The binder in these models covered a largely helical face of TusB, a sulfurtransferase complex subunit from a Candidatus Lokiarchaeota archaeon. One target helix presented a tyrosine, leucines and valines, flanked by acidic side chains, while strands, loops and another helix completed the surface. All structures and binding effects described here were inferred by computation, not observed in experiments.

Target sequence: MNEKNTIVYLYGFSTRRDDLLESLIKILNEQIQQKVNTSIILIQDGVIGTSQKSKIPLALEKLIKLPITIYAIIPDMQARGIDSIDLRNNIKAIDYEDLVDILVASPKIVSWV

Starting minibinder, 74 residues: MEKEKKSVKKLIKKLKRLPKTKPPEIVEKILKILFRILKDGLRDFKDDKDDEDELFEEFLELEKLIEEEKRRKK

In silico complex, binder last:
Amino acid sequence: MNEKNTIVYLYGFSTRRDDLLESLIKILNEQIQQKVNTSIILIQDGVIGTSQKSKIPLALEKLIKLPITIYAIIPDMQARGIDSIDLRNNIKAIDYEDLVDILVASPKIVSWV
Amino acid sequence: MEKEKKSVKKLIKKLKRLPKTKPPEIVEKILKILFRILKDGLRDFKDDKDDEDELFEEFLELEKLIEEEKRRKK
């Protein structure tokens, strides 16, 4: 019941790098099995492929099927021509203020950037 | 644009309140992560030295506040 068993991952490498994202997914699956509250925030190049209008990278497709909360940061989406209205259904768009709130609430933050 | 600049300043104001409610070590980690993200975001929009310098000064001031709070705990 302790909310301190929560981890937030930041992922900033290109989602087209299937090998790297799949390595993180393996770790996320272990966290899920251990009943750790797990979420991931896609930033920088990690927002690539989050638009419904683009072809979904294979590893990103696996990621969005996990029972975790997935965020994508709006400024990085805008910088790459991704409109929030086109965001895939399982991904939540957040601004910088939301990002701070999530990081403050999490006792553990892991950066893959 | 002006909307994003106002959002960053509002964010910094919110960050300055965190040392009063959170352990300094956690605030320091969050600040380092945010600085990295914001620095990259500013480069994506435009290479505007004046805006980048202002943001950097605010983050340095926040870092000083965190270090002072850590010393007071000891």
């Amino acid at each position: 019941m302790n909310e301190k068993n929560t981890i937030v991952y930041l992922y900033g490498f290109s989602t087209r790098r299937d090998d790297l994202l799949e390595s993180l997914i393996k770790i996320l699956n272990e966290q899920i099995q251990q009943k750790v509250n797990t979420s991931i925030i896609l930033i920088q190049d990690g927002v690539i492929g989050t638009s419904q209008k683009s072809k979904i990278p294979l590893a990103l497709e696996k990621l969005i099927k996990l029972p975790i909360t997935i965020y994508a940061i709006i400024p990085d989406m805008q910088a790459r021509g991704i409109d929030s209205i086109d965001l895939r259904n399982n991904i939540k768009a957040i601004d910088y203020e939301d990002l701070v709130d999530i990081l403050v609430a999490s006792p553990k933050i892991v950066s893959w950037v | 644009m002006e909307k994003e600049k106002k959002s960053v300043k509002k964010l910094i104001k919110k960050l300055k309140r965190l040392p009063k409610t959170k352990p300094p070590e956690i605030v320091e980690k969050i600040l380092k992560i945010l600085f990295r993200i914001l620095k990259d975001g500013l480069r994506d929009f435009k290479d505007d030295k004046d805006d980048e310098d202002e943001l950097f000064e605010e983050f340095l001031e926040l870092e000083k506040l965190i270090e002072e709070e850590k010393r007071r705990k000891k």

The starting design could not be placed on the target with confidence. Each variant was made from, and compared with, the best design so far, called the reference.

## Variant 1: L15N

L15N, in the binder's first helix, ranked worse. Neither design had a reliable placement, so contacts could not explain the result, though asparagine is generally less suited to helices and hydrophobic packing than leucine.

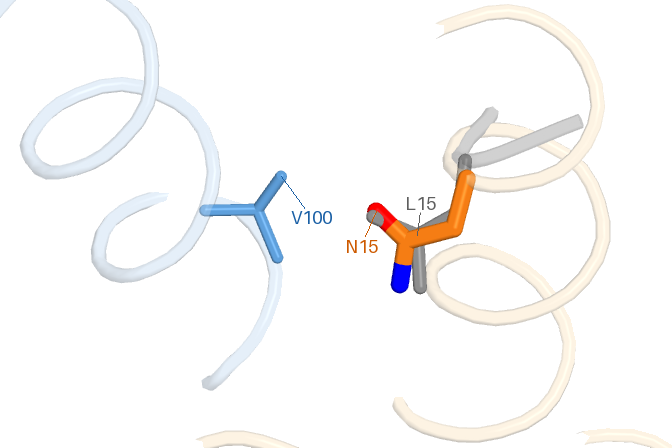
L15N is shown with target Val100, with the old side chain in gray, the new one in orange and the target in blue. In every panel, a dashed line is a polar contact in that particular model; the text goes by what most predictions agree on, which may be fewer bonds.

## Variant 2: I30L

I30L, in the second helix, gave a poorer predicted binder. The substitution kept the side chain's size and moved its branch point away from the backbone. Shape may therefore have mattered, but the binding geometry remained too uncertain to say how.

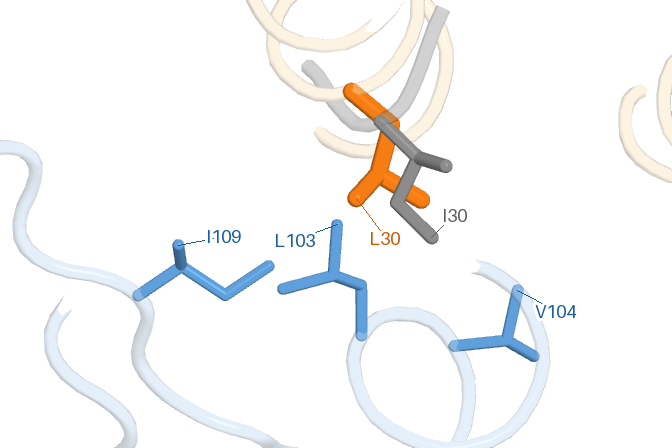
I30L is shown with target Leu103, Val104 and Ile109.

## Variant 3: L11V

With L11V, in the first helix, the modelled interface improved, and this variant became the reference. The binder now had a defined placement, with Val11 resting against target Tyr96, Glu97 and Val100. A shorter hydrophobic side chain may have let the helices fit together more easily.

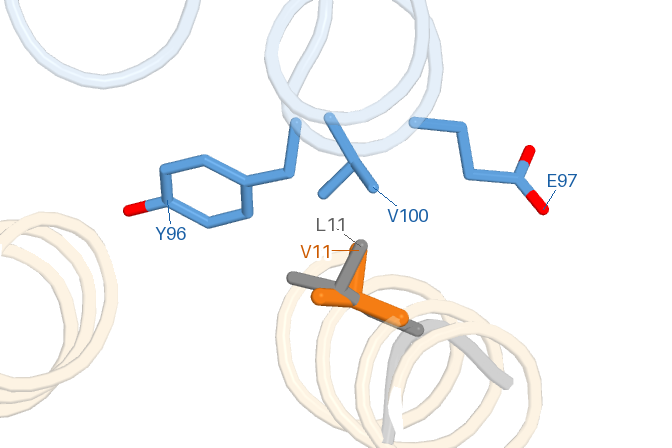
L11V is shown with target Tyr96, Glu97 and Val100.

## Variant 4: L38Q

L38Q, in the second helix, reduced predicted binding. Binder Leu38 had lain against target Tyr96, and with glutamine the placement became uncertain again. A polar amide was probably a poorer partner for the aromatic ring.

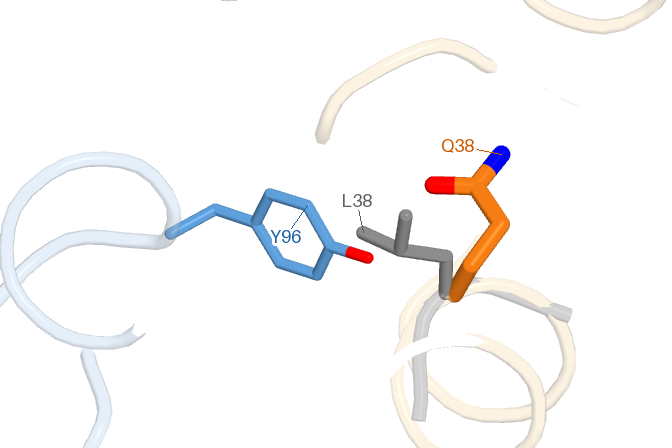
L38Q is shown with target Tyr96.

## Variant 5: V11F

V11F ranked worse. Valine had fitted against target Tyr96, Glu97 and Val100, whereas phenylalanine left no dependable arrangement of the complex. Together with the leucine comparison, this suggested limited room at position 11.

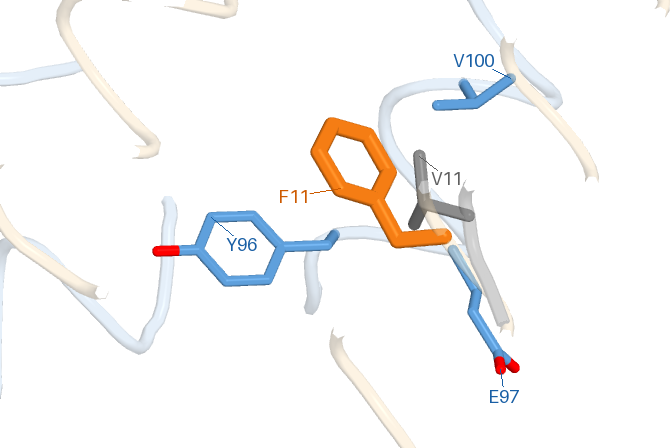
V11F is shown with target Tyr96, Glu97 and Val100.

## Variant 6: I30K

The modelled interface deteriorated sharply with I30K. In the reference, binder Ile30 sat against target Leu103 and Val104, but the lysine variant could not be positioned reliably. Burying a charge against these hydrocarbon side chains would probably cost it its surrounding water without supplying a polar partner.

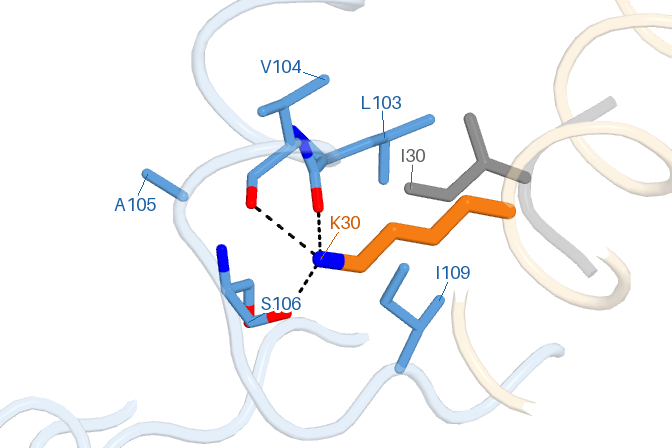
I30K is shown with target Leu103, Val104, Ala105, Ser106 and Ile109.

## Variant 7: I26K

I26K, early in the second helix, improved predicted binding and was carried forward. Ile26 had made no consistent contact, while Lys26 leaned on target Val104 and hydrogen-bonded to the backbone of Val104 and Ser106. Backbone carbonyls near the end of a helix often lack partners, which may explain why a long hydrogen-bond donor suited this spot. Elsewhere, binder Asp44 gained a salt bridge with target Arg80, and binder Lys22 lost its hydrogen bond to the Val104 backbone.

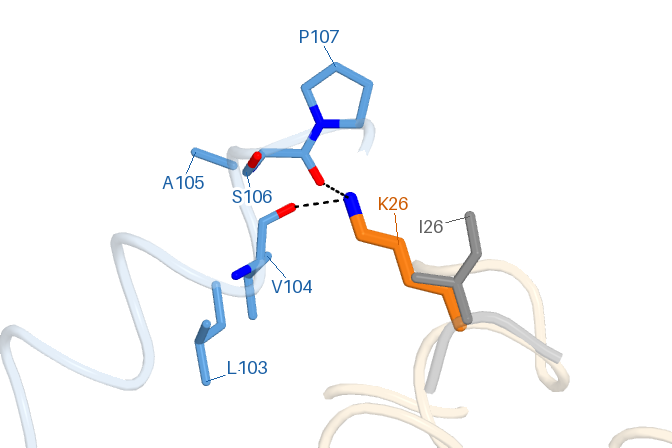
I26K is shown with target Leu103 through Pro107.

## Variant 8: L15G and I33H

Together, L15G in the first helix and I33H in the second ranked far worse. Binder Leu15 had only grazed target Val100, and binder Ile33 had rested on target Leu10. Afterwards the binder had no trustworthy placement. Glycine can destabilize a helix, and histidine brings polarity to a hydrophobic contact, but their effects could not be separated.

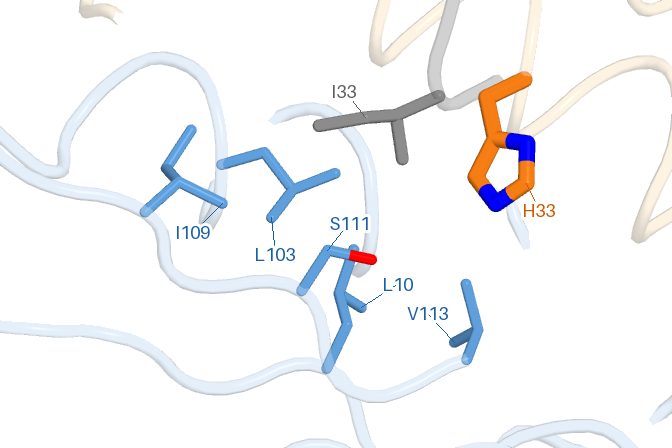
I33H is shown with target Leu10, Leu103, Ile109, Ser111 and Val113.

## Variant 9: K26M

The modelled interaction got weaker with K26M. Methionine only brushed target Leu103, Val104, Ser106 and Pro107, without lysine's backbone hydrogen bonds, and the salt bridge from binder Asp44 to target Arg80 disappeared. Since methionine is also long and flexible, lysine's advantage probably lay in its charged amino group.

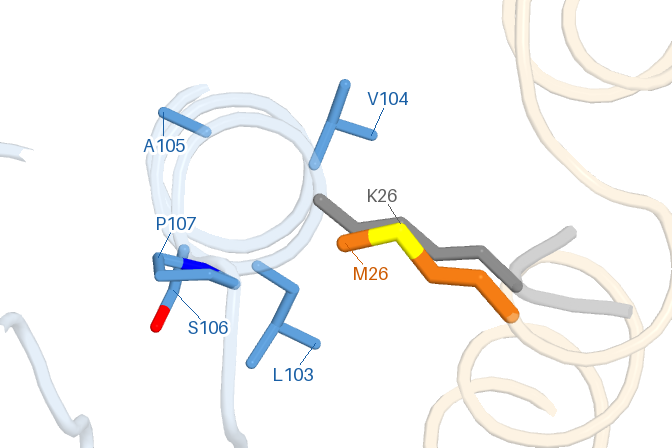
K26M is shown with target Leu103 through Pro107.

## Variant 10: L34M

L34M, in the middle of the second helix, made a better predicted binder and became part of the reference. Old and new side chains both met target Leu99, Val100 and Leu103, while binder Leu15 took over from Val11 in packing against Val100. These contacts did not clearly explain the gain, although flexible methionine may have conformed better to the patch.

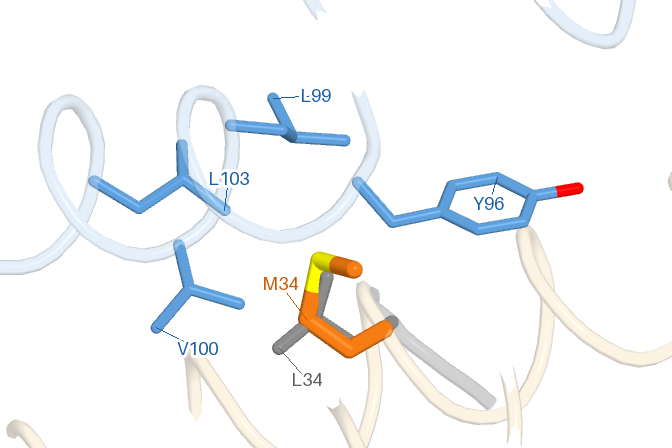
L34M is shown with target Tyr96, Leu99, Val100 and Leu103.

## Variant 11: I30N

Predicted binding was greatly reduced by I30N. Isoleucine's contact with target Leu103 and Val104 gave way to an unresolved binding geometry. Asparagine is neutral and fairly small, so polarity itself, beyond the charge or length of lysine, seemed poorly tolerated here.

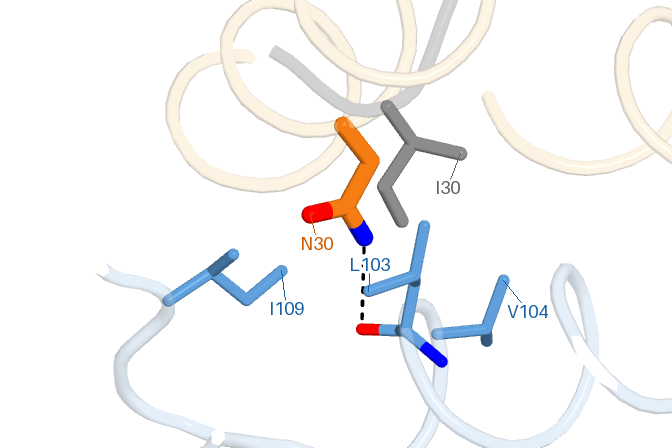
I30N is shown with target Leu103, Val104 and Ile109.

## Variant 12: K26R

K26R left predicted binding essentially unchanged, and the reference kept lysine. Arginine hydrogen-bonded to the backbone of target Leu103 as well as Val104 and Ser106, but packing against Val104 was lost both here and at binder Lys22. Either long, positively charged donor appeared to serve.

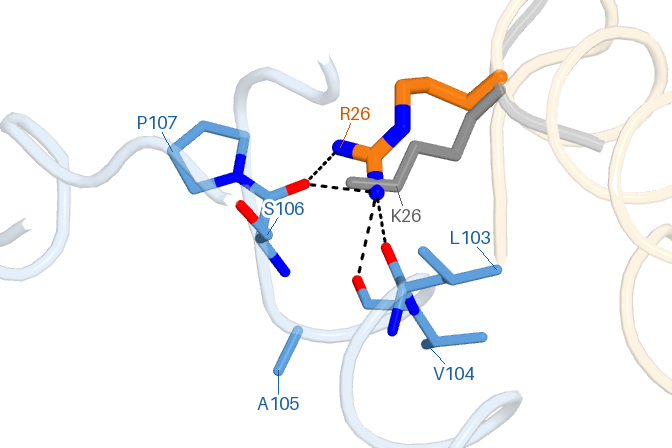
K26R is shown with target Leu103 through Pro107.

## Variant 13: V11L

V11L, which restored the starting residue, ranked worse. Leucine reached target Val100 in addition to Tyr96 and Glu97. However, binder Met34 exchanged its contact with target Leu103 for one with Tyr96, and binder Ile37 lost target Leu99. The larger side chain may have gained its local contact by displacing the second helix.

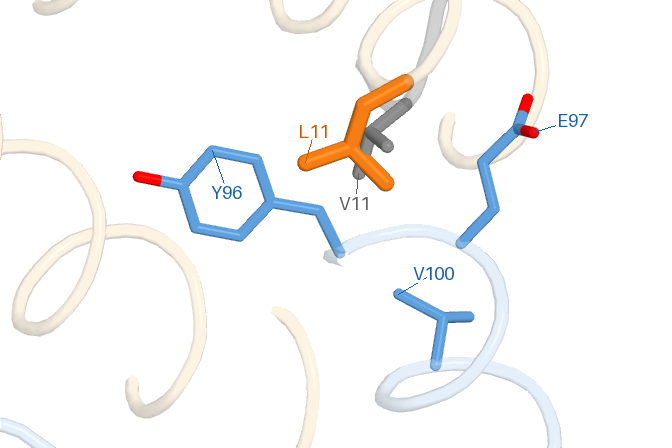
V11L is shown with target Tyr96, Glu97 and Val100.

## Variant 14: S7Q and I30V

With S7Q in the first helix and I30V in the second, the modelled interaction got stronger, and both were kept. Gln7 lay against target Tyr96, which serine had scarcely reached, and Val30 preserved isoleucine's contacts with target Leu103 and Val104. Binder Ile33 gained contact with target Leu103, as did binder Phe45 with target Pro75. Meanwhile, binder Val11 lost target Glu97, and binder Lys26 lost its hydrogen bond to Val104. Longer reach at position 7, less bulk at position 30, or both could have been responsible.

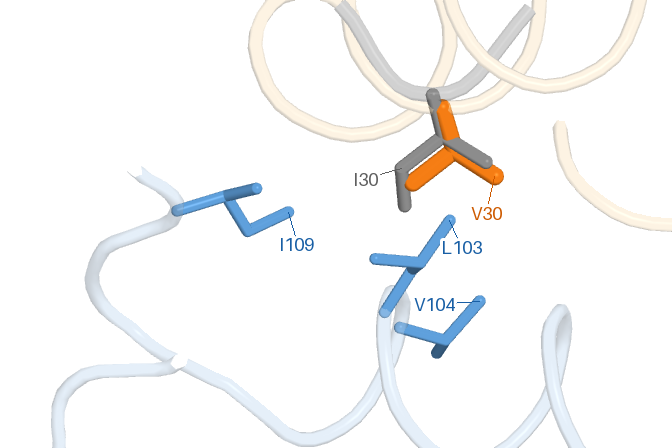
I30V is shown with target Leu103, Val104 and Ile109.

## Variant 15: I37E

I37E, in the second helix, produced a far poorer predicted binder. Isoleucine had nestled against target Ile43, Tyr96 and Leu99, whereas glutamate sat near the similarly charged target Asp76. Lost hydrophobic packing and repulsion probably acted together. The disturbance also spread: binder Lys26 and Ile33 stopped packing against target Val104 and Ile109, respectively, and binder Asp40 lost its hydrogen bond to target Gln44.

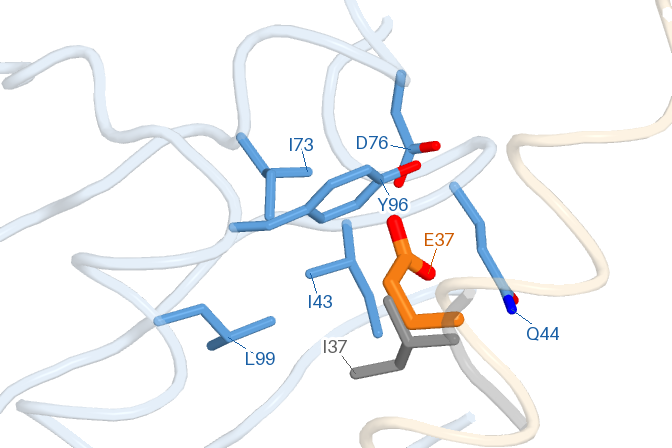
I37E is shown with target Ile43, Gln44, Ile73, Asp76, Tyr96 and Leu99.

## Variant 16: K14R

The modelled interface deteriorated with K14R, in the first helix. Lysine had lain across target Val100 and formed a salt bridge with Asp101. Arginine kept both and added packing and a salt bridge with target Glu97, so the local contacts did not explain the decline. The distant loss of contact between binder Phe45 and target Pro75 may have contributed.

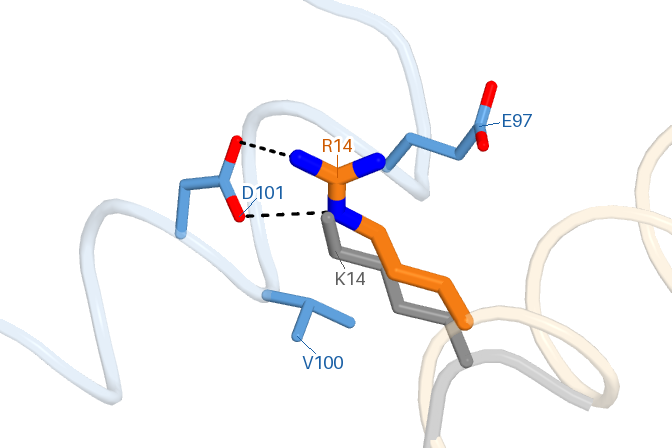
K14R is shown with target Glu97, Val100 and Asp101.

## Variant 17: K14N

K14N ranked far worse. Asparagine hydrogen-bonded to target Glu97 but gave up the Val100 contact and the Asp101 salt bridge. Binder Val11 regained Glu97, while binder Met34 lost target Leu103. A short, neutral amide apparently could not replace lysine's combination of hydrocarbon stem and charged tip.

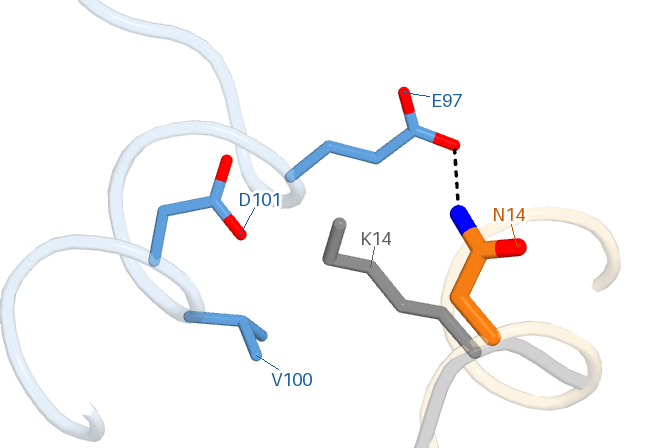
K14N is shown with target Glu97, Val100 and Asp101.

## The final design

Variant 14 was the best overall, carrying S7Q, L11V, I26K, I30V and L34M. It ranked far better than the start, and its interface was predicted with confidence.

Final sequence: MEKEKKQVKKVIKKLKRLPKTKPPEKVEKVLKIMFRILKDGLRDFKDDKDDEDELFEEFLELEKLIEEEKRRKK

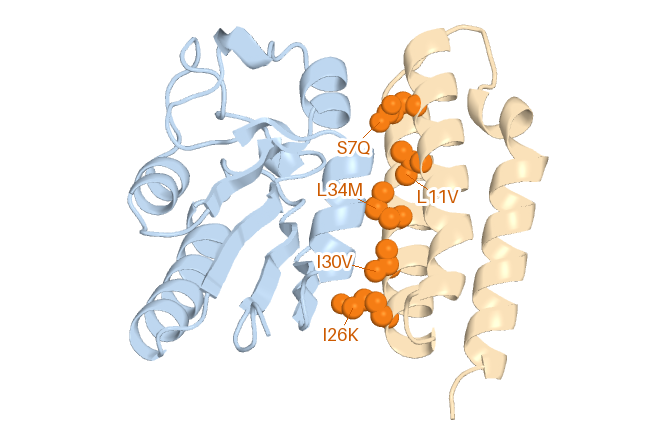
The final complex is shown with the target in pale blue, the binder in pale orange and the side chains that differ from the start as orange spheres.

## What this target wanted

The predictions favored a hydrophobic stripe along the binder's second helix, with Val30, Ile33, Met34, Ile37 and Leu38 covering the target patch around Tyr96, Leu99, Val100, Leu103 and Val104. Position 30 did best with valine or isoleucine, both branched close to the backbone, and position 34 with methionine over leucine. On the first helix, they favored compact valine at 11 and lysine at 14, which spanned target Val100 and Asp101. Binder Gln7 also met target Tyr96, though it was never tested alone.

At one edge, the models preferred lysine or arginine at 26 to donate hydrogen bonds to the target backbone. At the other, binder Asp40, Asp44 and Phe45 met target Gln44, Arg80 and the surface around Pro75, respectively, but were never substituted.

The predictions disfavored polar or charged side chains at 30 and 38, a negative charge at 37 near target Asp76, extra bulk at 11, a nonpolar residue at 26, and asparagine or, less severely, arginine at 14. Additional local contacts did not ensure better predicted binding when packing elsewhere was lost.